# Supplementary Note: Antibody Fv Designs Against an IclR Family Transcriptional Regulator from Burkholderiales

The most distinctive residue of this site is an arginine, held in a loop beside a proline and an aspartate. It offers a binder a positive charge next to a greasy surface, with a negative charge close by. The target is an IclR family transcriptional regulator from Burkholderiales, and the sequence shown may be one domain of it. The binder is an antibody Fv, made of a heavy-chain variable domain (VH) and a light-chain variable domain (VL).

Structures and outcomes alike are computed here, not measured; wherever this note speaks of binding, it reports a prediction.

Target sequence: MAAEKTPSLPSHTKKTCELFRLLAGYDHVGLAPGEIAKALGVGAPWVSVNLPLLAELDFVERIPDTPRWRLGVTFIRIANTAFSANADAQGALQQRMRNMSTSF

Starting Fv: VH: QVQLVQSGAEVKKPGASVKVSCKASGYNFTMDEIHWVRQAPGQGLEYMGWIDPLDGKTNYAQKFQGRVTMTRDTSISTVYMEVRRLRSDDTAVYYCATVSPFDDVWGQGTLVTVSS VL: DIVMTQSPSSLSASVGDRVTITCRASQNVGNAVHWYQHEPGKAPKLLIYANKPYQGGVTSRFSGSGSGTDFTLTISTLQPEDFATYYCLQGYGPVWTFGGGTKVDIK

Predicted structure:
């Protein structure tokens, strides 16, 4: 029996990940629902159902006063948190190096 | 194929109104907003505004606030752009368009001439 | 409304020249700038969408660069069919705006 099939990411999960990558390329102009559907190869119901649900978690948002969607603030907050942690680590190393190089 | 077909040329007197239609085909009409752009003779492109056919929401450039009304009829996949209190400097070719990273579709243009 | 200041208003060039056209936004618009080619009597043709090549197809000699307030359209090797007027269009605000246009004429 063919037990060697590699499992693949479920279609909905795959399209959701593709959605985030797609929107990142158009973050300031956004994309209209039909543009999203075309890019992802999904029907209009997928977009109309799933984007509002993702917006409840702040992963996407409707650009105010437009019909267009962009990435939500959650992605920015995640990235800033990771960046701040890295900057803090770099700063601590640099301070230790300055302290070791100071003579009395 | 995505297509936008506009109504024919019009000649109007100052003070009148004009209503240009733009019929969409080849895509889900209610999924994307439709943009309106005009070009007066010897002038550059001028952005007028957009309409979302899904809910009829509009946004107009400041210059056109109060004189332009955009509407739609989803039963025939058509949007309309109306300019009221026409002046001679409203003489232009008026375009409807999608502005999309995937489809660059413009209507054929509608010449509106305003002359006494 | 966001103002797009495009320069130059016109230029003369020869086939084979490298041409650059600039737009400055009155505020930060991120990468939300489009570029159009327009010949009189025809509909405008999209070249660059959100500072990236139009995905429906555009020749590789056209490129967009910049971000924030300053943007550039570059034509790397001008061809006879490129003599036209070029416009930037910002797509950041709820209402979009064109630059004043740049007419590229044969020298």
């Amino acid at each position: 029996m063919a037990a060697e099939k590699t499992p693949s990411l479920p279609s909905h999960t795959k399209k959701t990940c593709e959605l985030f990558r797609l929107l990142a390329g158009y973050d300031h102009v956004g994309l209209a629902p039909g543009e999203i559907a075309k890019a992802l190869g999904v029907g209009a119901p997928w977009v109309s159902v799933n984007l509002p649900l993702l917006a409840e978690l702040d992963f996407v948002e409707r650009i105010p006063d437009t019909p267009r969607w962009r990435l939500g603030v959650t992605f920015i907050r995640i990235a800033n948190t990771a960046f701040s942690a890295n900057a803090d680590a770099q700063g601590a190393l640099q301070q230790r190096m300055r302290n070791m190089s100071t003579s009395f | 194929q995505v297509q936008l077909v506009q109504s024919g040329a019009e000649v109007k007197k100052p003070g009148a109104s004009v209503k240009v239609s733009c019929k969409a085909s080849g895509y889900n009409f209610t999924m994307d907003e439709i943009h309106w752009v005009r070009q007066a003779p010897g002038q550059g492109l001028e952005y007028m505004g957009w309409i979302d056919p899904l809910d009829g929401k509009t946004n107009y450039a400041q210059k056109f606030q109060g004189r332009v009304t955009m509407t739609r009829d989803t039963s025939i996949s058509t949007v309309y752009m109306e300019v009221r209190r026409l002046r001679s400097d409203d003489t232009a070719v008026y375009y409807c368009a999608t502005v999309s990273p995937f489809d660059d579709v413009w209507g054929q243009g509608t010449l509106v001439t305003v002359s006494s | 409304d966001i103002v797009m200041t495009q320069s130059p208003s016109s230029l003369s060039a020869s086939v084979g020249d490298r041409v650059t056209i600039t737009c400055r936004a009155s505020q930060n618009v991120g990468n939300a700038v489009h570029w159009y080619q327009h010949e009189p009597g025809k509909a405008p043709k999209l070249l660059i969408y959100a500072n990236k090549p139009y995905q429906g197809g555009v020749t590789s000699r056209f490129s967009g660069s910049g971000s924030g307030t300053d943007f550039t359209l570059t034509i790397s090797t001008l061809q006879p069919e490129d003599f036209a007027t070029y416009y930037c269009l910002q797509g950041y605000g709820p209402v979009w705006t064109f630059g004043g246009g740049t007419k590229v004429d044969i020298k």

Numbering runs sequentially along each chain shown. Binder residues carry the label VH or VL; the others belong to the target.

The arginine is Arg68. In the starting model it forms a salt bridge with VH Glu33, hydrogen-bonds with VL Tyr49 and packs against VL Trp96. Nearby, VH Trp50 covers Asp65, Thr66 and Pro67, while VH Lys57 pairs with Asp65. The rest of the site is mostly helical: VL residues surround Tyr26, His28 and Val29, VH Met31 rests on Pro33, Gly34 and Ala44, and the third VH loop (CDR-H3) reaches Glu35 and Lys38. Each design below is compared with the incumbent, the best design so far.

## Design 1: VH D32V

The edit is in CDR-H1. VH Asp32 packs on Ala32 and Gly34 and hydrogen-bonds to the backbone of Gly34 and Glu35, but its negative charge also lies close to that of Glu35. With valine, the design is a better predicted binder than the start and becomes the incumbent. VH Val32 keeps only the packing on Gly34. Removing the like charge near Glu35 probably outweighs the lost hydrogen bonds.

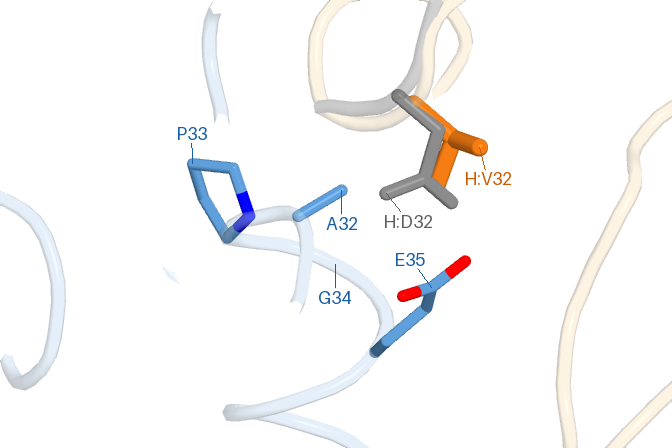
VH D32V near target residues Ala32, Pro33, Gly34 and Glu35, with the old side chain in gray, the new one in orange and the target in blue. Dashes in these pictures mark polar contacts in a single prediction; a bond that most other predictions lack is treated as absent in the text.

## Design 2: VL Y49V with VL G91K

VL Tyr49, a framework residue, packs on Tyr26 and Val29 and hydrogen-bonds with Arg68. VL Gly91, in CDR-L3, only grazes His28 and Val29. Changed together to valine and lysine, they make a far poorer predicted binder, and the incumbent stays. The model finds no reliable placement for either new side chain. Valine lacks the aromatic ring and hydroxyl of tyrosine, and lysine brings a positive charge near Arg68's side of the site, but this pair cannot say which edit does the harm.

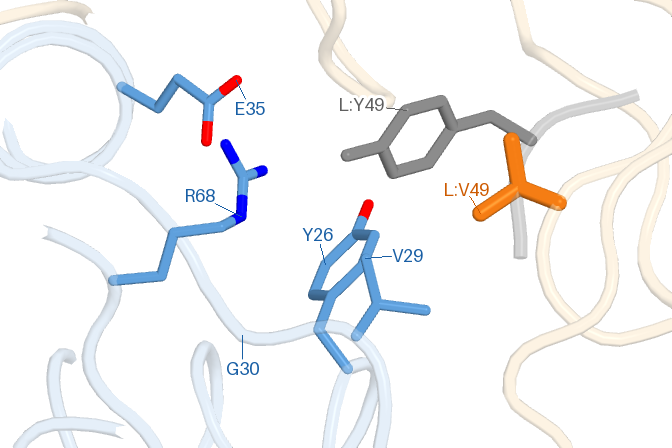
VL Y49V beside target residues Tyr26, Val29, Glu35 and Arg68.

## Design 3: VL A32V

VL Ala32, in CDR-L1, is a small residue packed on His28 and Val29. Replacing it with valine adds a little bulk and no charge. Binding is predicted to weaken greatly, so the incumbent is kept. No trustworthy contacts remain to be read for VL Val32. Size is the likeliest cause, since there may be no room for the larger side chain, though the model does not show a clash directly.

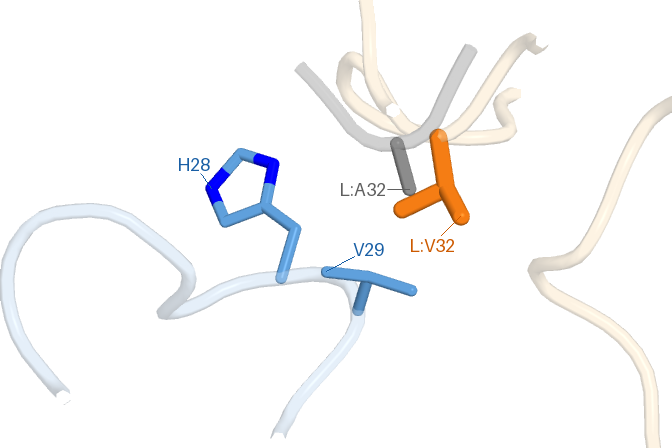
VL A32V beside target residues His28 and Val29.

## Design 4: VL Y92L with VL W96E

Both edits replace aromatic residues in CDR-L3. VL Tyr92 packs on His28, and VL Trp96 packs on Val29 and Arg68. With leucine and glutamate in their places, the design is a far poorer predicted binder and is not carried forward. The modelled interface is too uncertain to assign new contacts. The loss of two aromatic surfaces is a plausible reason; a possible attraction between the new glutamate and Arg68 evidently does not make up for it. The two effects cannot be separated.

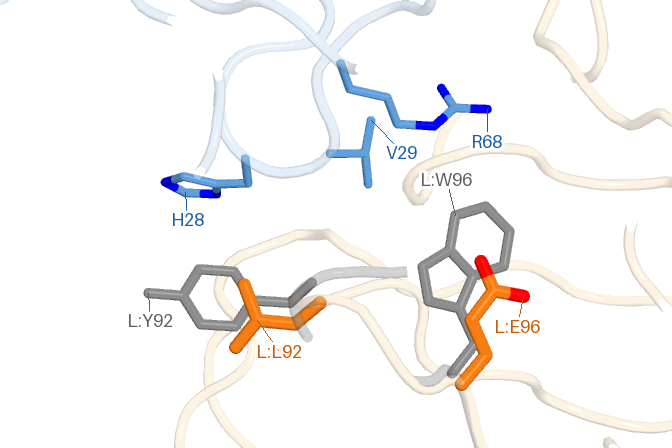
VL Y92L and W96E beside target residues His28, Val29 and Arg68.

## Design 5: VL Y49L

This design changes VL Tyr49 alone. In the incumbent it still packs on Tyr26 and Val29 and hydrogen-bonds with Arg68; leucine is greasy and of fair size, but has neither ring nor hydroxyl. The single edit is predicted to weaken binding by a large margin, and the incumbent remains. VL Leu49 has no dependable position against the target. Because nothing else changes, the loss belongs to this position, and it suggests that greasiness alone cannot replace tyrosine here.

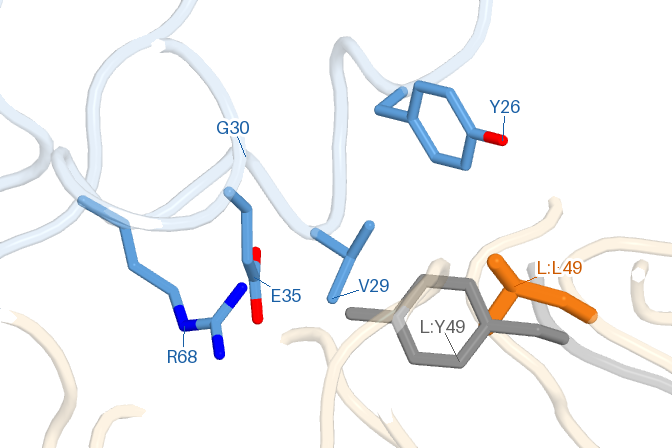
VL Y49L, laid onto the earlier design's pose, with target residues Tyr26, Val29, Glu35 and Arg68.

## Design 6: VH E33L

VH Glu33, in CDR-H1, packs on Pro67 and forms a salt bridge with Arg68. Leucine keeps a similar size but gives up the charge. The result is a poorer predicted binder, and the incumbent stands. VH Leu33 packs on Ala32 and Pro67, so greasy contact is not lacking. What is missing is a partner for Arg68, the likely reason for the decline. The salt bridge between VH Lys57 and Asp65 also disappears from the model.

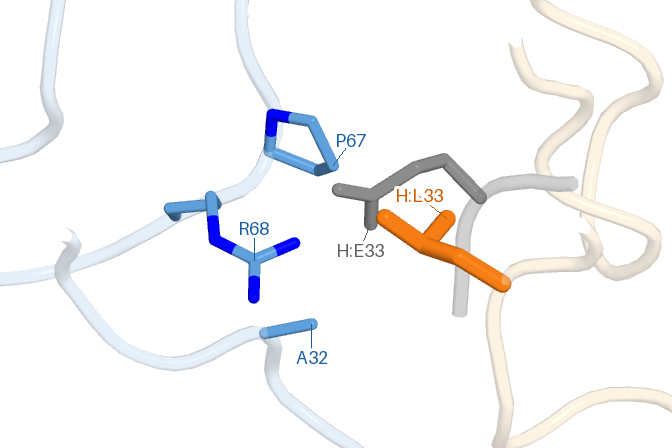
VH E33L with target residues Ala32, Pro67 and Arg68.

## Design 7: VH N28K

VH Asn28 sits at the edge of the interface, in CDR-H1, with only a slight contact to Ala44. Lysine is longer and positively charged. Predicted binding is essentially unchanged, and the edit is not carried forward. VH Lys28 does pack on Ala44, a fuller contact than before. Alanine offers no charge for the lysine to pair with, which may be why the added contact brings no clear gain.

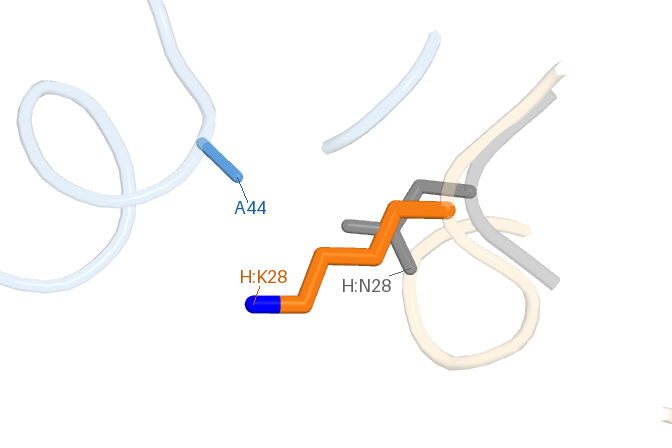
VH N28K beside target residue Ala44.

## Design 8: VH M31E, V32Y and E33D with VL W96L

Three neighbors in CDR-H1 change along with one CDR-L3 residue. VH Met31 packs on Pro33, Gly34 and Ala44 and shares a backbone-to-backbone hydrogen bond with Gly34; VH Val32 packs on Gly34; VH Glu33 holds Pro67 and Arg68; VL Trp96 covers Val29 and Arg68. The combination is a far poorer predicted binder, leaving the incumbent in place. None of the four new residues can be placed with confidence. A charged residue replacing greasy VH Met31 is one possible cause, but four simultaneous edits leave the blame unassigned.

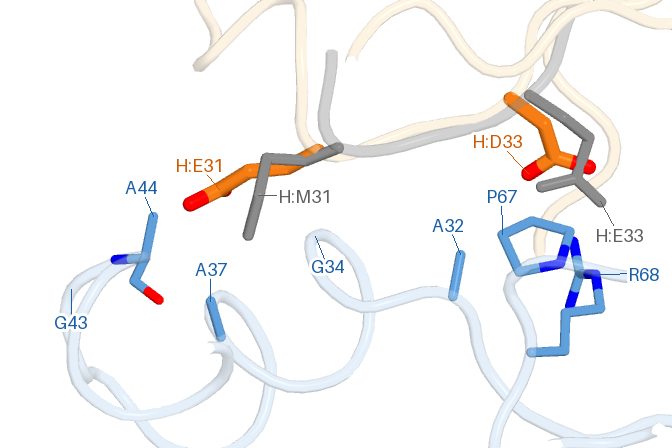
VH M31E and E33D near target residues Ala32, Gly34, Ala44, Pro67 and Arg68.

## Design 9: VH M31Y, E33D and K57N with VL A32D

VH Met31 and Glu33 make the contacts just described. VH Lys57, in CDR-H2, packs on and forms a salt bridge with Asp65, and VL Ala32 packs on His28 and Val29. Here they become tyrosine, aspartate, asparagine and aspartate. Binding is again predicted to weaken greatly, and the incumbent is unchanged. The new contacts cannot be read reliably. Asparagine removes the charge that pairs with Asp65, while VL Asp32 puts a larger, charged group where a small one sat; either could contribute, and neither is isolated.

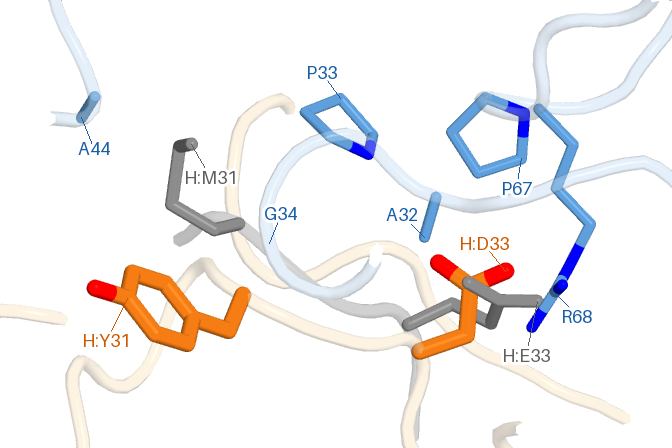
VH M31Y and E33D, laid onto the earlier design's pose, near target residues Pro33, Gly34, Ala44, Pro67 and Arg68.

## Design 10: VH D52S

VH Asp52, in CDR-H2, packs on Pro67. Serine is smaller and uncharged. This design is a poorer predicted binder, so aspartate is retained. VH Ser52 scarcely reaches Pro67, and the backbone hydrogen bond from VH Val99 to Arg68 is lost, although VH Ser100 gains one with Glu35. The smaller side chain's weaker cover of Pro67 is a reasonable, if partial, explanation.

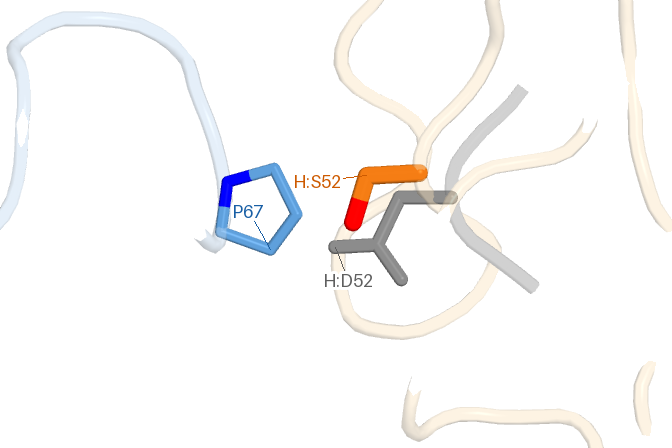
VH D52S beside target residue Pro67.

## Design 11: VL N31S

VL Asn31, in CDR-L1, lies at the margin of Gly25 and His28 without firm contact. Serine is shorter but still polar. The design is on a par with the incumbent, which is kept. VL Ser31 has only a faint contact with His28. Exchanging one small polar residue for another, where little was touched, would be expected to matter little.

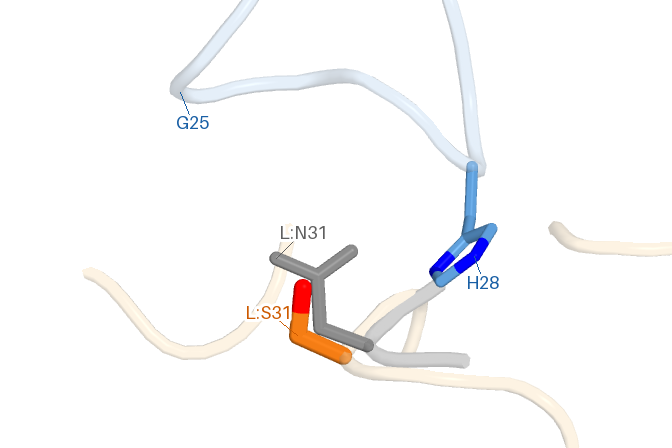
VL N31S near target residues Gly25 and His28.

## Design 12: VH V99I with VL P94T

VH Val99, in CDR-H3, makes a backbone hydrogen bond to Arg68, and VL Pro94, in CDR-L3, lightly touches Asp65 and Thr66. Isoleucine and threonine replace them. Together they are predicted to strengthen binding by a large margin, and this design becomes the incumbent. Yet both new residues touch the target only lightly, and the hydrogen bonds to Arg68 from VH residue 99 and VL Tyr49 are absent. VH Ser100 gains a hydrogen bond with Glu35, and VH Asp103 packs on Lys38. These contacts do not account for so large a gain, nor show which edit matters.

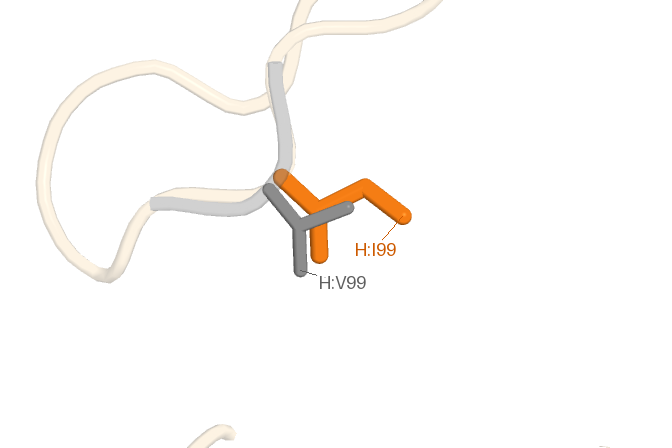
VH V99I, with no target residue close enough to be drawn.

## Design 13: VH I99L with VL Y49N

VH Ile99 lightly touches Glu35 and Arg68, while VL Tyr49 packs on Tyr26 and Val29. Their replacements are leucine, of equal size, and asparagine, smaller and polar. The pair makes a far poorer predicted binder, and the incumbent stays. VH Leu99 touches the same two residues as before, but VL Asn49 only brushes Tyr26, and VL Ala50 loses its packing there. Loss of the aromatic ring at VL 49 is the likelier cause, in keeping with Y49L alone, though a share from VH Leu99 cannot be excluded.

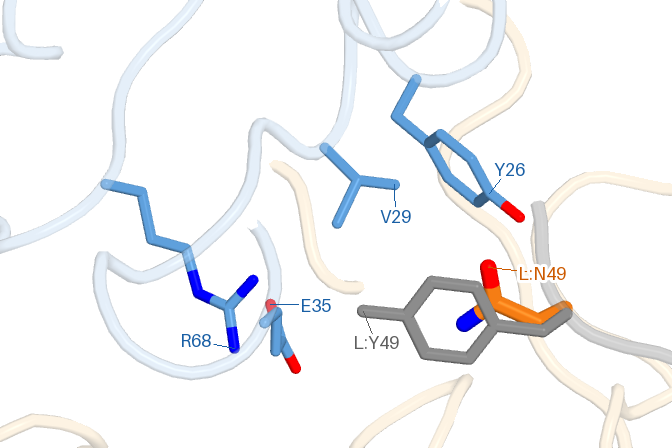
VL Y49N near target residues Tyr26, Val29, Glu35 and Arg68.

## Design 14: VH N59K with VH D103E

VH Asn59, in CDR-H2, hydrogen-bonds to the backbone of Asp65. VH Asp103, in CDR-H3, packs on Lys38 and forms a salt bridge with it. Lysine and glutamate leave predicted binding about level, and neither is carried forward. VH Lys59 now packs on Asp65, and VH Glu103 preserves both contacts with Lys38. Charge appears to be matched at both places, which may explain why so little changes.

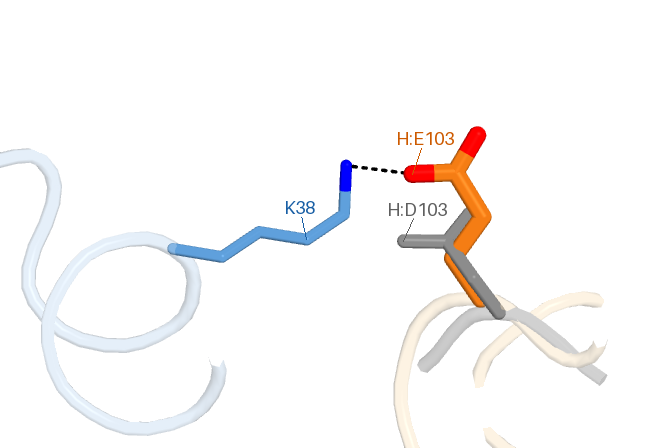
VH D103E beside target residue Lys38.

## Design 15: VL A50P

VL Ala50, in CDR-L2, packs on Tyr26. Proline is larger and more rigid. The edit is predicted to weaken binding greatly, and the incumbent is retained. VL Pro50 packs on Val29 instead of Tyr26, and VH Pro101 loses its packing on Glu35. New hydrogen bonds from VL Asn31 to His28 do not rescue the design. Proline's bulk and stiffness probably disturb the fit around Tyr26.

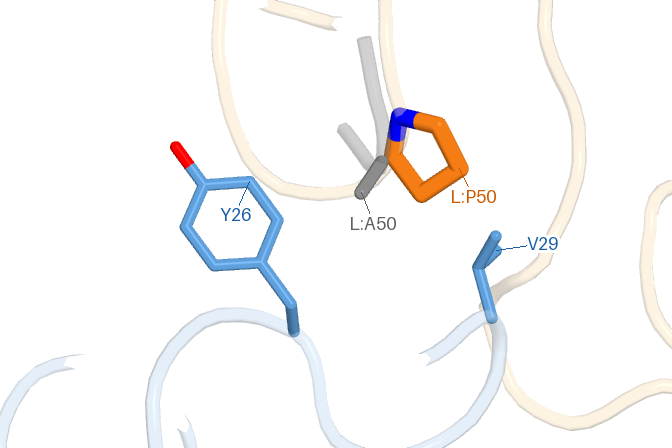
VL A50P beside target residues Tyr26 and Val29.

## Design 16: VH I34M with VL G30Y, N31D and G93S

VL Gly30 and Asn31, in CDR-L1, make only light contact with His28, and Asn31 also grazes Gly25. VH Ile34 and VL Gly93 have no steady contact with the target. With all four changed, the design is a better predicted binder and becomes the incumbent. VL Tyr30 packs on His28, and VL Asp31 hydrogen-bonds with it. An aromatic surface and an acidic group both suit histidine, a likely reason for the gain, but the four edits are not separated.

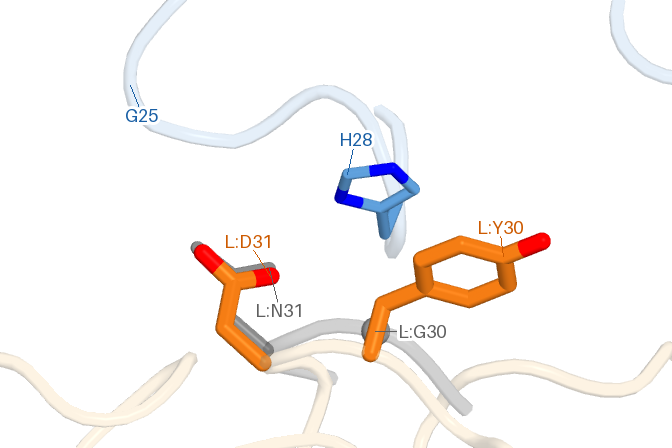
VL G30Y and N31D near target residues Gly25 and His28.

## The final design

The last incumbent is the best overall, and its predicted binding is far better than the start's. It carries VH D32V, I34M and V99I, and VL G30Y, N31D, G93S and P94T. Its modelled interface is held with moderate confidence.

Final Fv: VH: QVQLVQSGAEVKKPGASVKVSCKASGYNFTMVEMHWVRQAPGQGLEYMGWIDPLDGKTNYAQKFQGRVTMTRDTSISTVYMEVRRLRSDDTAVYYCATISPFDDVWGQGTLVTVSS VL: DIVMTQSPSSLSASVGDRVTITCRASQNVYDAVHWYQHEPGKAPKLLIYANKPYQGGVTSRFSGSGSGTDFTLTISTLQPEDFATYYCLQGYSTVWTFGGGTKVDIK

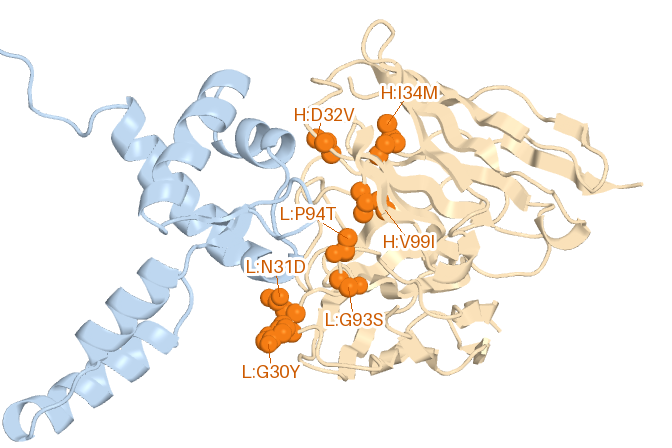
The whole final complex, with the target in pale blue, the binder in pale orange and the side chains that differ from the start as orange spheres.

## What this target wants from a binder

The predictions favor an aromatic residue at VL 49, over Tyr26 and Val29. Leucine alone fails there, and valine and asparagine fail in company. Its hydrogen bond to Arg68 seems less essential, being absent from the final model. Beside it, the predictions favor small residues: alanine at VL 32, where valine is costly, and at VL 50, where proline is.

Around Arg68 and Pro67, they favor an acidic residue at VH 33 over a greasy one; glutamate is the safe choice, since aspartate appears only in failed combinations. Aspartate at VH 52 is preferred to serine, and VH Trp50, never changed, covers the same loop. Opposite charges also look worth keeping at VH 57, facing Asp65, and at VH 103, facing Lys38, where aspartate and glutamate seem interchangeable. Near Glu35, an uncharged VH 32 is favored over aspartate.

His28 appears to welcome an aromatic residue at VL 30 and an acidic one at VL 31, though that support comes from a combined design. Greasy VH Met31 and aromatic VL Tyr92 and Trp96 are best left alone: every design that changes them fails, but always alongside other edits. The benefit of VH Ile99 with VL Thr94 is large in prediction and unexplained by contacts, so it is safest to keep them as a pair.